Interviewer: The target is the bacterial ferrous iron transporter FeoA-like domain-containing protein: MPLTMAGIGTEMQIKKINGRDETKRFLENLGFIIGGEIMVVSTINGNLIVKVKDSRVAVSKEMAMKIIV

The starting minibinder is: GLSDALEIVPELFDAIKEEFAGEVGPQLIVINPDGDAYSFELYFNEDIIAMKARDLNDDDEDDVDYFIYNKEKGKLEKISEKEYDEYKEEIENQ

Computed backbone of the complex, before any changes:
């Protein structure tokens, strides 16, 4: 399911990331990797703040829809 | 484009302050519906967010733009690299 459907505070594993290769590479360097853990910390108008590898990253709702968990 | 991506910054300002308190240089990742994608490196205090914006679909790391958002003024403005560096230093030394 898209990350936008995940509940706040639920730790999930990334199954797939859709998008252009350069965007995916940048996300991988931040810790957005297949099989990696991700948790939604907060939502604002569909936009997310997530926890990945002990870091917090803000993602747009459009980006969050491309992260499959 | 970049102007579309910048529209979400005011919506996230309070959440950024709350969730990233104590962090240095957090990232905001924006993807537009047509696949344009940007990262914003953020430095903030109670009133402003200074931003370094990079196009994630462009391999040229030197092609960056700098912005400031001031919540009291409700204004997002393009700034120079020098102005960004000055804001960043001021925020880091608080």
């Amino acid at each position: 399911m898209p990350l936008t459907m995940a509940g706040i505070g639920t730790e999930m594993q990334i199954k797939k990331i859709n998008g252009r290769d350069e965007t995916k590479r940048f996300l991988e360097n931040l810790g957005f990797i297949i099989g990696g853990e991700i948790m939604v910390v907060s939502t604002i108008n569909g936009n997310l703040i997530v926890k990945v590898k002990d870091s917090r990253v803000a993602v747009s709702k459009e980006m969050a829809m491309k992260i499959i968990v | 484009g970049l102007s579309d991506a910048l529209e979400i910054v005011p919506e996230l300002f309070d959440a950024i302050k709350e969730e990233f308190a104590g962090e240095v240089g957090p990232q905001l990742i924006v993807i537009n519906p047509d696949g344009d994608a940007y990262s914003f490196e953020l430095y903030f205090n109670e009133d402003i967010i200074a931003m370094k914006a990079r196009d994630l679909n462009d391999d040229d790391e030197d092609d960056v733009d700098y912005f400031i958002y001031n919540k009291e003024k409700g204004k997002l403005e393009k700034i120079s690299e020098k102005e960004y560096d000055e804001y960043k230093e001021e925020i880091e030394n608080q």

Designer: All structures and binding effects here are computed predictions, not laboratory measurements.

Interviewer: Is Glu23Asp in the binder tolerated without loss of affinity?

Designer: Yes, predicted affinity is about unchanged, so the starting design remains the incumbent. The shorter loop side chain loses its salt bridge to target Arg56, but new contacts from binder Ile8 and Glu19 may compensate.

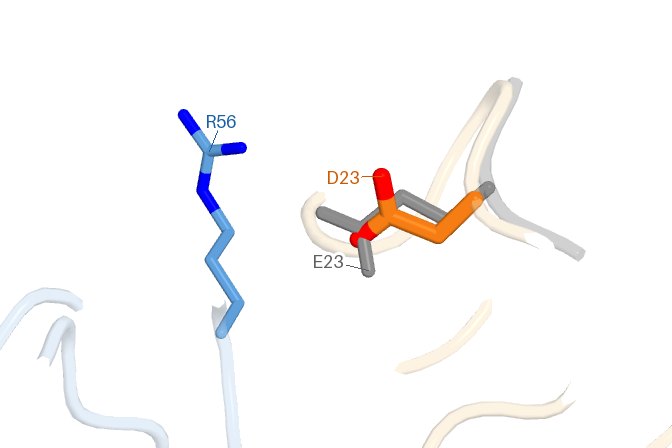
Glu23Asp beside target Arg56, with the old side chain gray, the new one orange and the target blue. Here and below, any dashes link polar atoms that lie close in one sampled model; a bond that most other predictions lack is treated as absent in the text.

Interviewer: Is binding lower or higher after Ile29Val?

Designer: Essentially the same in the prediction, so isoleucine stays. On the binder's first strand, valine loses target Leu30 and Val59 but still meets Phe26, Leu27 and Met63. That packing, plus backbone hydrogen bonds to target Ala58 and Ser60, apparently suffices.

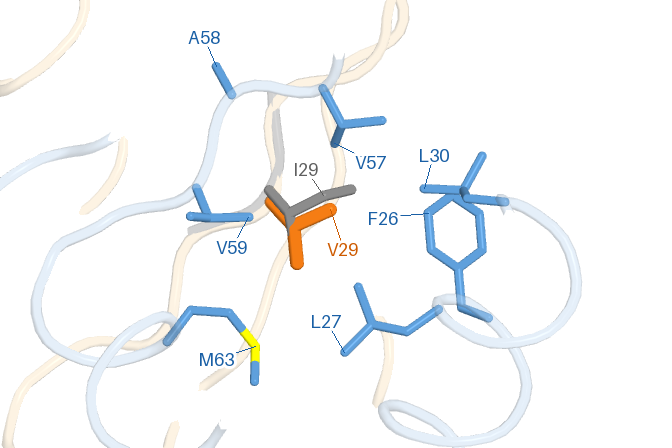
Ile29Val among target Phe26, Leu27, Leu30, Val59 and Met63.

Interviewer: Any penalty from combining Ala15Trp, Leu28Lys, Ile29Thr and Ile31Met?

Designer: Yes, a large predicted penalty. The variant cannot be placed reliably on the target. Putting charged and polar groups against target Ala58 and Phe26 may spoil hydrophobic packing, but no single change can be blamed.

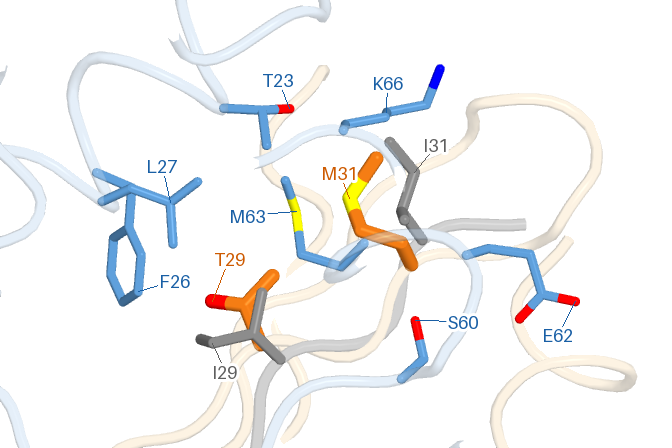
Ile29Thr and Ile31Met laid onto the incumbent's pose, near target Phe26, Leu27 and Met63.

Interviewer: If we make Phe20Val, do we lose affinity?

Designer: Yes, predicted affinity falls. The ring on the binder's first helix lies against target Ile49, Arg56, Val57 and Ala58. Valine is probably too small to span them, though the variant's placement is uncertain.

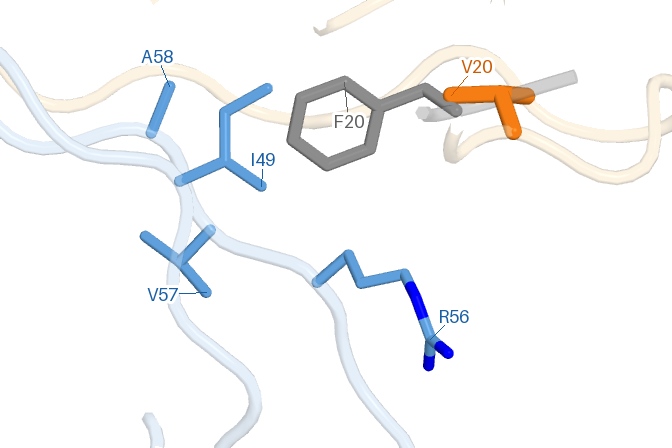
Phe20Val with target Ile49, Arg56, Val57 and Ala58.

Interviewer: Suppose Glu19Lys were present. Would this be a poorer binder?

Designer: No, it is predicted to be about as good, and glutamate stays. From the first helix, lysine still touches target Ile49, adding contact with Ser42 and a backbone hydrogen bond to Arg56. Either charge seems acceptable in this pose.

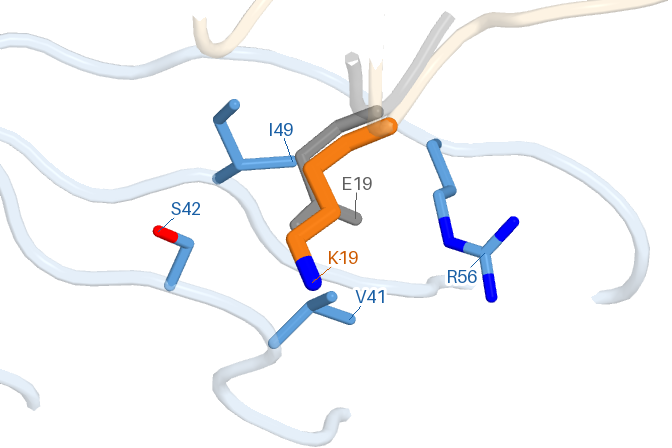
Glu19Lys near target Ser42, Ile49 and Arg56.

Interviewer: Rank Leu56Ile against the incumbent: which binds more strongly?

Designer: Neither; the predictions look equivalent, so leucine stays. Both hydrophobic side chains rest on target Thr23 and Phe26. Binder Asp59, in the same loop, no longer sits near the like charge of target Glu22, without evident benefit.

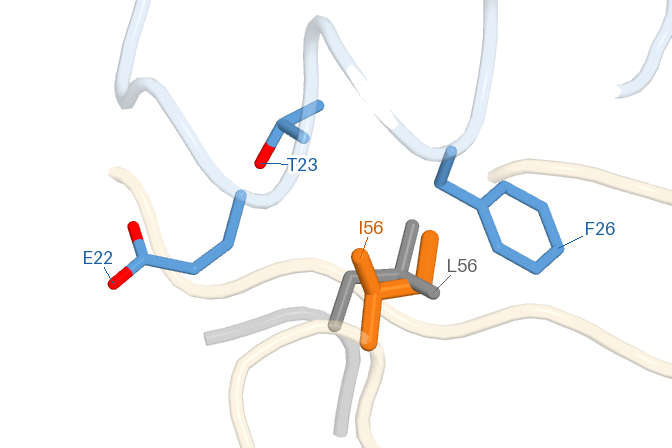
Leu56Ile beside target Glu22, Thr23 and Phe26.

Interviewer: Are Glu19Leu, Leu28Met, Ile31Met and Leu56Ser tolerated together?

Designer: No, predicted affinity drops. Serine could uncover target Phe26, and flexible methionines may suit the strand less well, but without a dependable pose the cause stays unresolved.

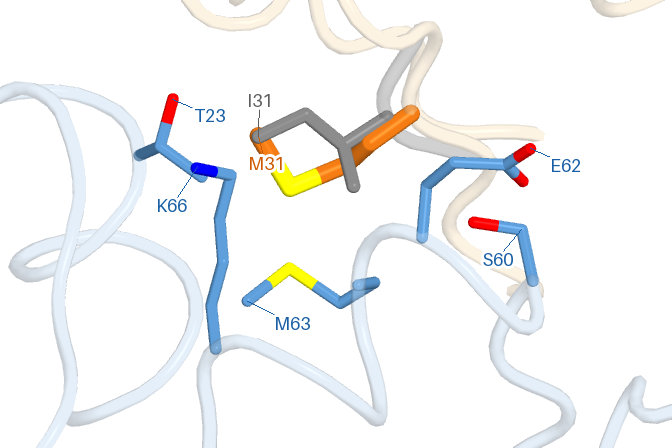
Ile31Met laid onto the incumbent's pose, near target Ser60, Glu62, Met63 and Lys66.

Interviewer: Is binding lower or higher after Asn32Gly?

Designer: Far higher in the prediction, making this the incumbent. Asparagine only grazes target Glu62, whereas glycine makes a backbone hydrogen bond to target Ser60. Removing the side chain may let the first strand settle differently.

The pose shifts, putting binder Ile31 on the patch that Ile29 previously covered. The first helix gives up some packing on target Ile44 and Ile49, while binder Ile8 and Glu11 reach target Asn47, and binder Glu19 forms a salt bridge with target Lys51.

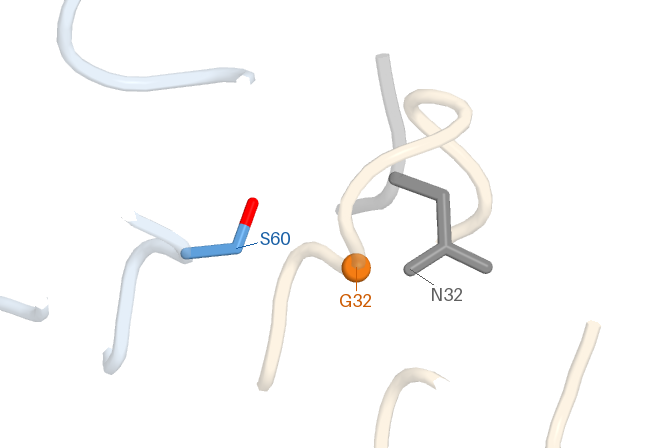
Asn32Gly near target Ser60, with the old binder laid onto the new pose.

Interviewer: Any penalty from Val9Ile, Val24Pro and Gly32Asn?

Designer: Yes, a predicted penalty. Binder positions 9 and 24 make no lasting target contact before or after, while asparagine loses the hydrogen bond to target Ser60. That reversal is the likeliest cause, although this variant doesn't isolate it.

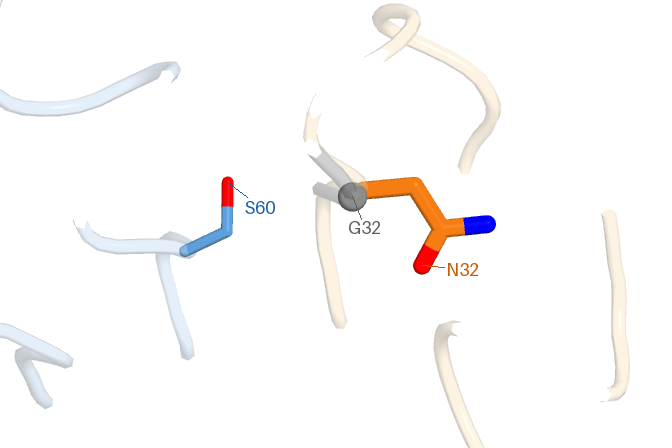
Gly32Asn beside target Ser60.

Interviewer: If we make Gln27Glu, Ile31Tyr and Asn45Asp, do we lose affinity?

Designer: No, we gain predicted affinity, and all three enter the incumbent. Tyrosine keeps the backbone pairing with target Ala58 and Ser60 and reaches Phe32, while leaving Phe26 and Val57. Binder position 27 still only brushes target Arg56, and position 45 stays out of contact. New packing by binder Ile29 and Ala37 may help too, so the credit cannot be assigned.

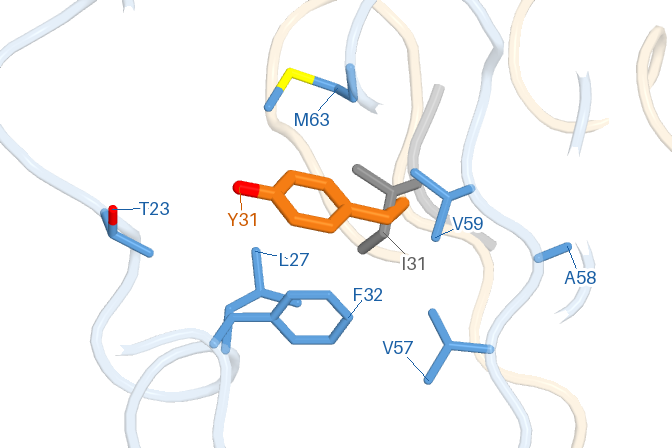
Ile31Tyr among target Leu27, Phe32, Val59 and Met63.

Interviewer: Suppose Glu23Asp were present now. Would this be a poorer binder?

Designer: Yes, a poorer one by prediction. The salt bridge to target Arg56 disappears again, this time with no new contacts elsewhere. That may be why a previously neutral change now has a cost.

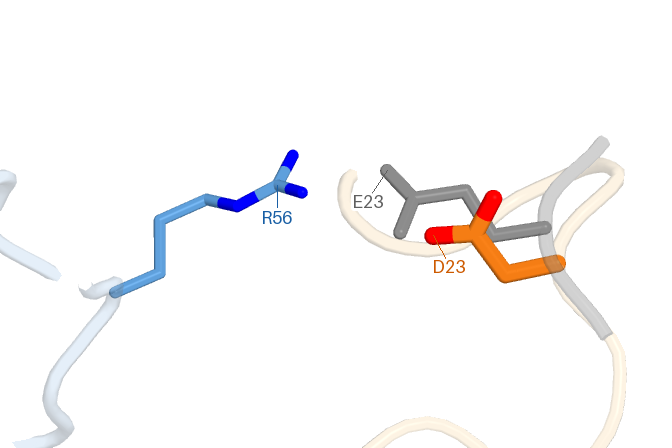
Glu23Asp next to target Arg56.

Interviewer: Rank the variant with Glu27Ser, Leu28Val and Asn57Met against the incumbent.

Designer: The incumbent is predicted to bind far more strongly. Serine loses a faint contact with target Arg56, and valine keeps target Val57 but loses Ala58. The salt bridge to target Lys51 also goes. Methionine trades target Lys24 for Glu22, Thr23 and Phe26, but the combined losses seem to dominate.

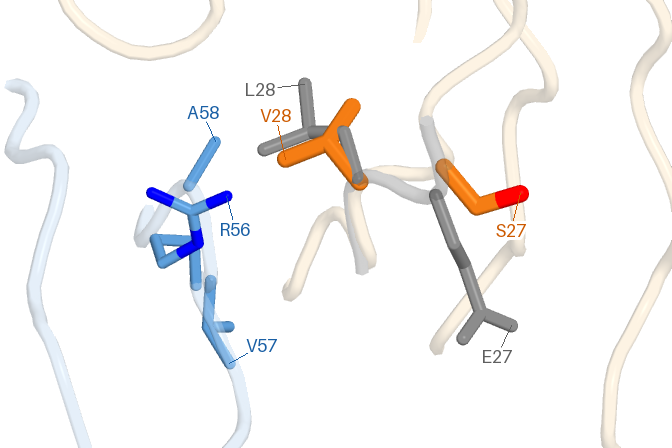
Leu28Val and Glu27Ser with target Arg56, Val57 and Ala58.

Interviewer: Are Tyr31Ile, Leu56Gln, Asn57Tyr and Gly74Asp tolerated?

Designer: Yes, and predicted affinity even improves, so this becomes the incumbent. Isoleucine regains target Phe26 and Val57. In the loop, glutamine still touches target Phe26, while tyrosine lies against Glu22 and Phe26 and hydrogen-bonds to Thr23. Binder position 74 has no persistent contact. Elsewhere, binder Gly32 and Gly35 gain backbone hydrogen bonds, and Asp36 forms a salt bridge with target Arg20. Any of these gains could contribute.

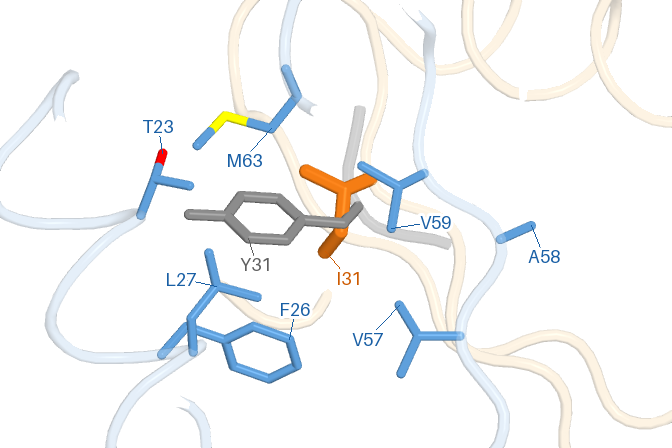
Tyr31Ile among target Phe26, Leu27, Val57 and Met63.

Interviewer: Is binding lower or higher after Ile29Lys, Val30Phe and Ile31Phe?

Designer: Lower, as modelled. Lysine loses packing on target Phe26 and backbone pairing with Arg56, and the salt bridge to target Arg20 disappears. Both phenylalanines find contacts, position 30 with target Ala58 and position 31 across the hydrophobic patch, so added packing doesn't guarantee a gain.

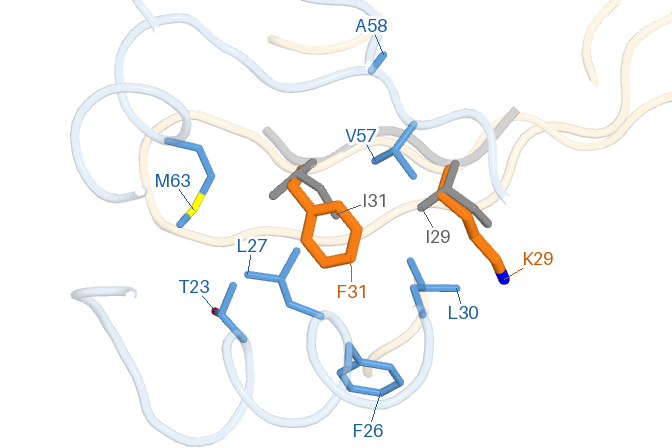
Ile31Phe and Ile29Lys near target Phe26, Leu27, Leu30 and Val57.

Interviewer: Any penalty from Tyr57Met?

Designer: None predicted, and no bonus either, so tyrosine stays. Methionine covers target Glu22, Thr23 and Phe26 without the hydrogen bond, suggesting that packing is enough here.

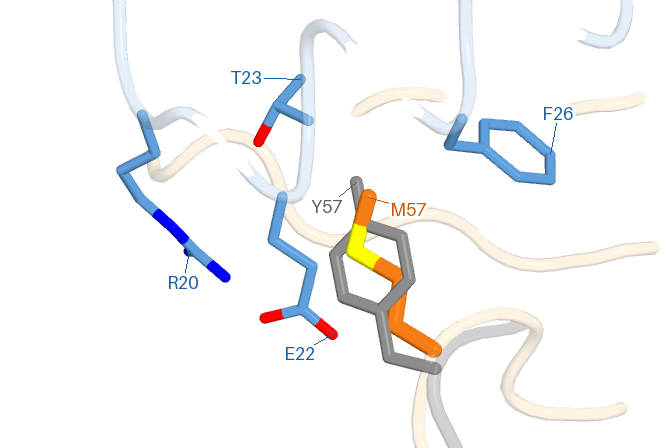
Tyr57Met beside target Glu22, Thr23 and Phe26.

Interviewer: If we make Ile29Ala, do we lose affinity?

Designer: Yes, computed affinity falls. Alanine keeps target Val57 but loses Phe26, Leu30 and the backbone bond to Arg56. Valine was tolerated in the earlier pose, but a lone methyl group seems too little.

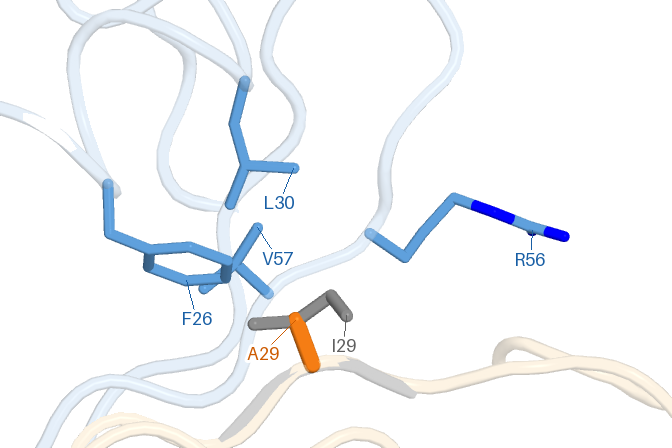
Ile29Ala with target Phe26, Leu30, Arg56 and Val57.

Interviewer: Suppose Gly35Trp were present. Would this be a poorer binder?

Designer: Yes, it is expected to be poorer. Glycine, on the second strand, makes a backbone hydrogen bond to target Thr23. Tryptophan instead reaches a broad surface including target Ile17, Leu27 and Ile67, while binder Ile31 loses its hold on target Phe26 and Ser60. The bulky ring probably pries the first strand away.

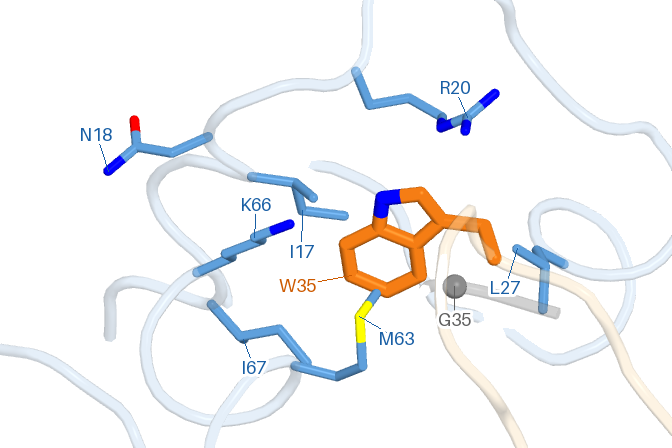
Gly35Trp among target Ile17, Arg20, Leu27, Met63 and Ile67.

Interviewer: Which design comes out best overall?

Designer: The one carrying Gln27Glu, Asn32Gly, Asn45Asp, Leu56Gln, Asn57Tyr and Gly74Asp. It is predicted to bind far better than the start, with a confidently modelled interface: GLSDALEIVPELFDAIKEEFAGEVGPELIVIGPDGDAYSFELYFDEDIIAMKARDQYDDDEDDVDYFIYNKEKDKLEKISEKEYDEYKEEIENQ

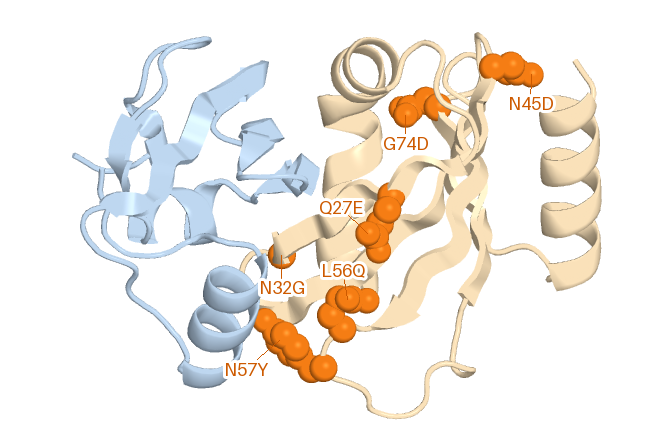
The final complex, with the target pale blue, the binder pale orange and side chains that differ from the start as orange spheres.

Interviewer: What does this target want from a binder?

Designer: The predictions favor a strand that pairs its backbone with target Arg56, Ala58 and Ser60. Along it, they favor leucine at binder position 28 and branched hydrophobic side chains at 29 and 31, covering target Phe26, Leu27, Leu30, Val57 and Met63. Glycine is preferred at binder positions 32 and 35, apparently allowing close backbone contact, and either tyrosine or methionine suits 57.

Around that core, the favored design pairs binder Glu19, Glu23 and Asp36 with target Lys51, Arg56 and Arg20, and keeps binder Leu12 and Phe20 against the target's sheet. The predictions argue against shrinking binder position 20 to valine or 29 to alanine, shortening Glu23 in the shifted pose, or crowding position 35.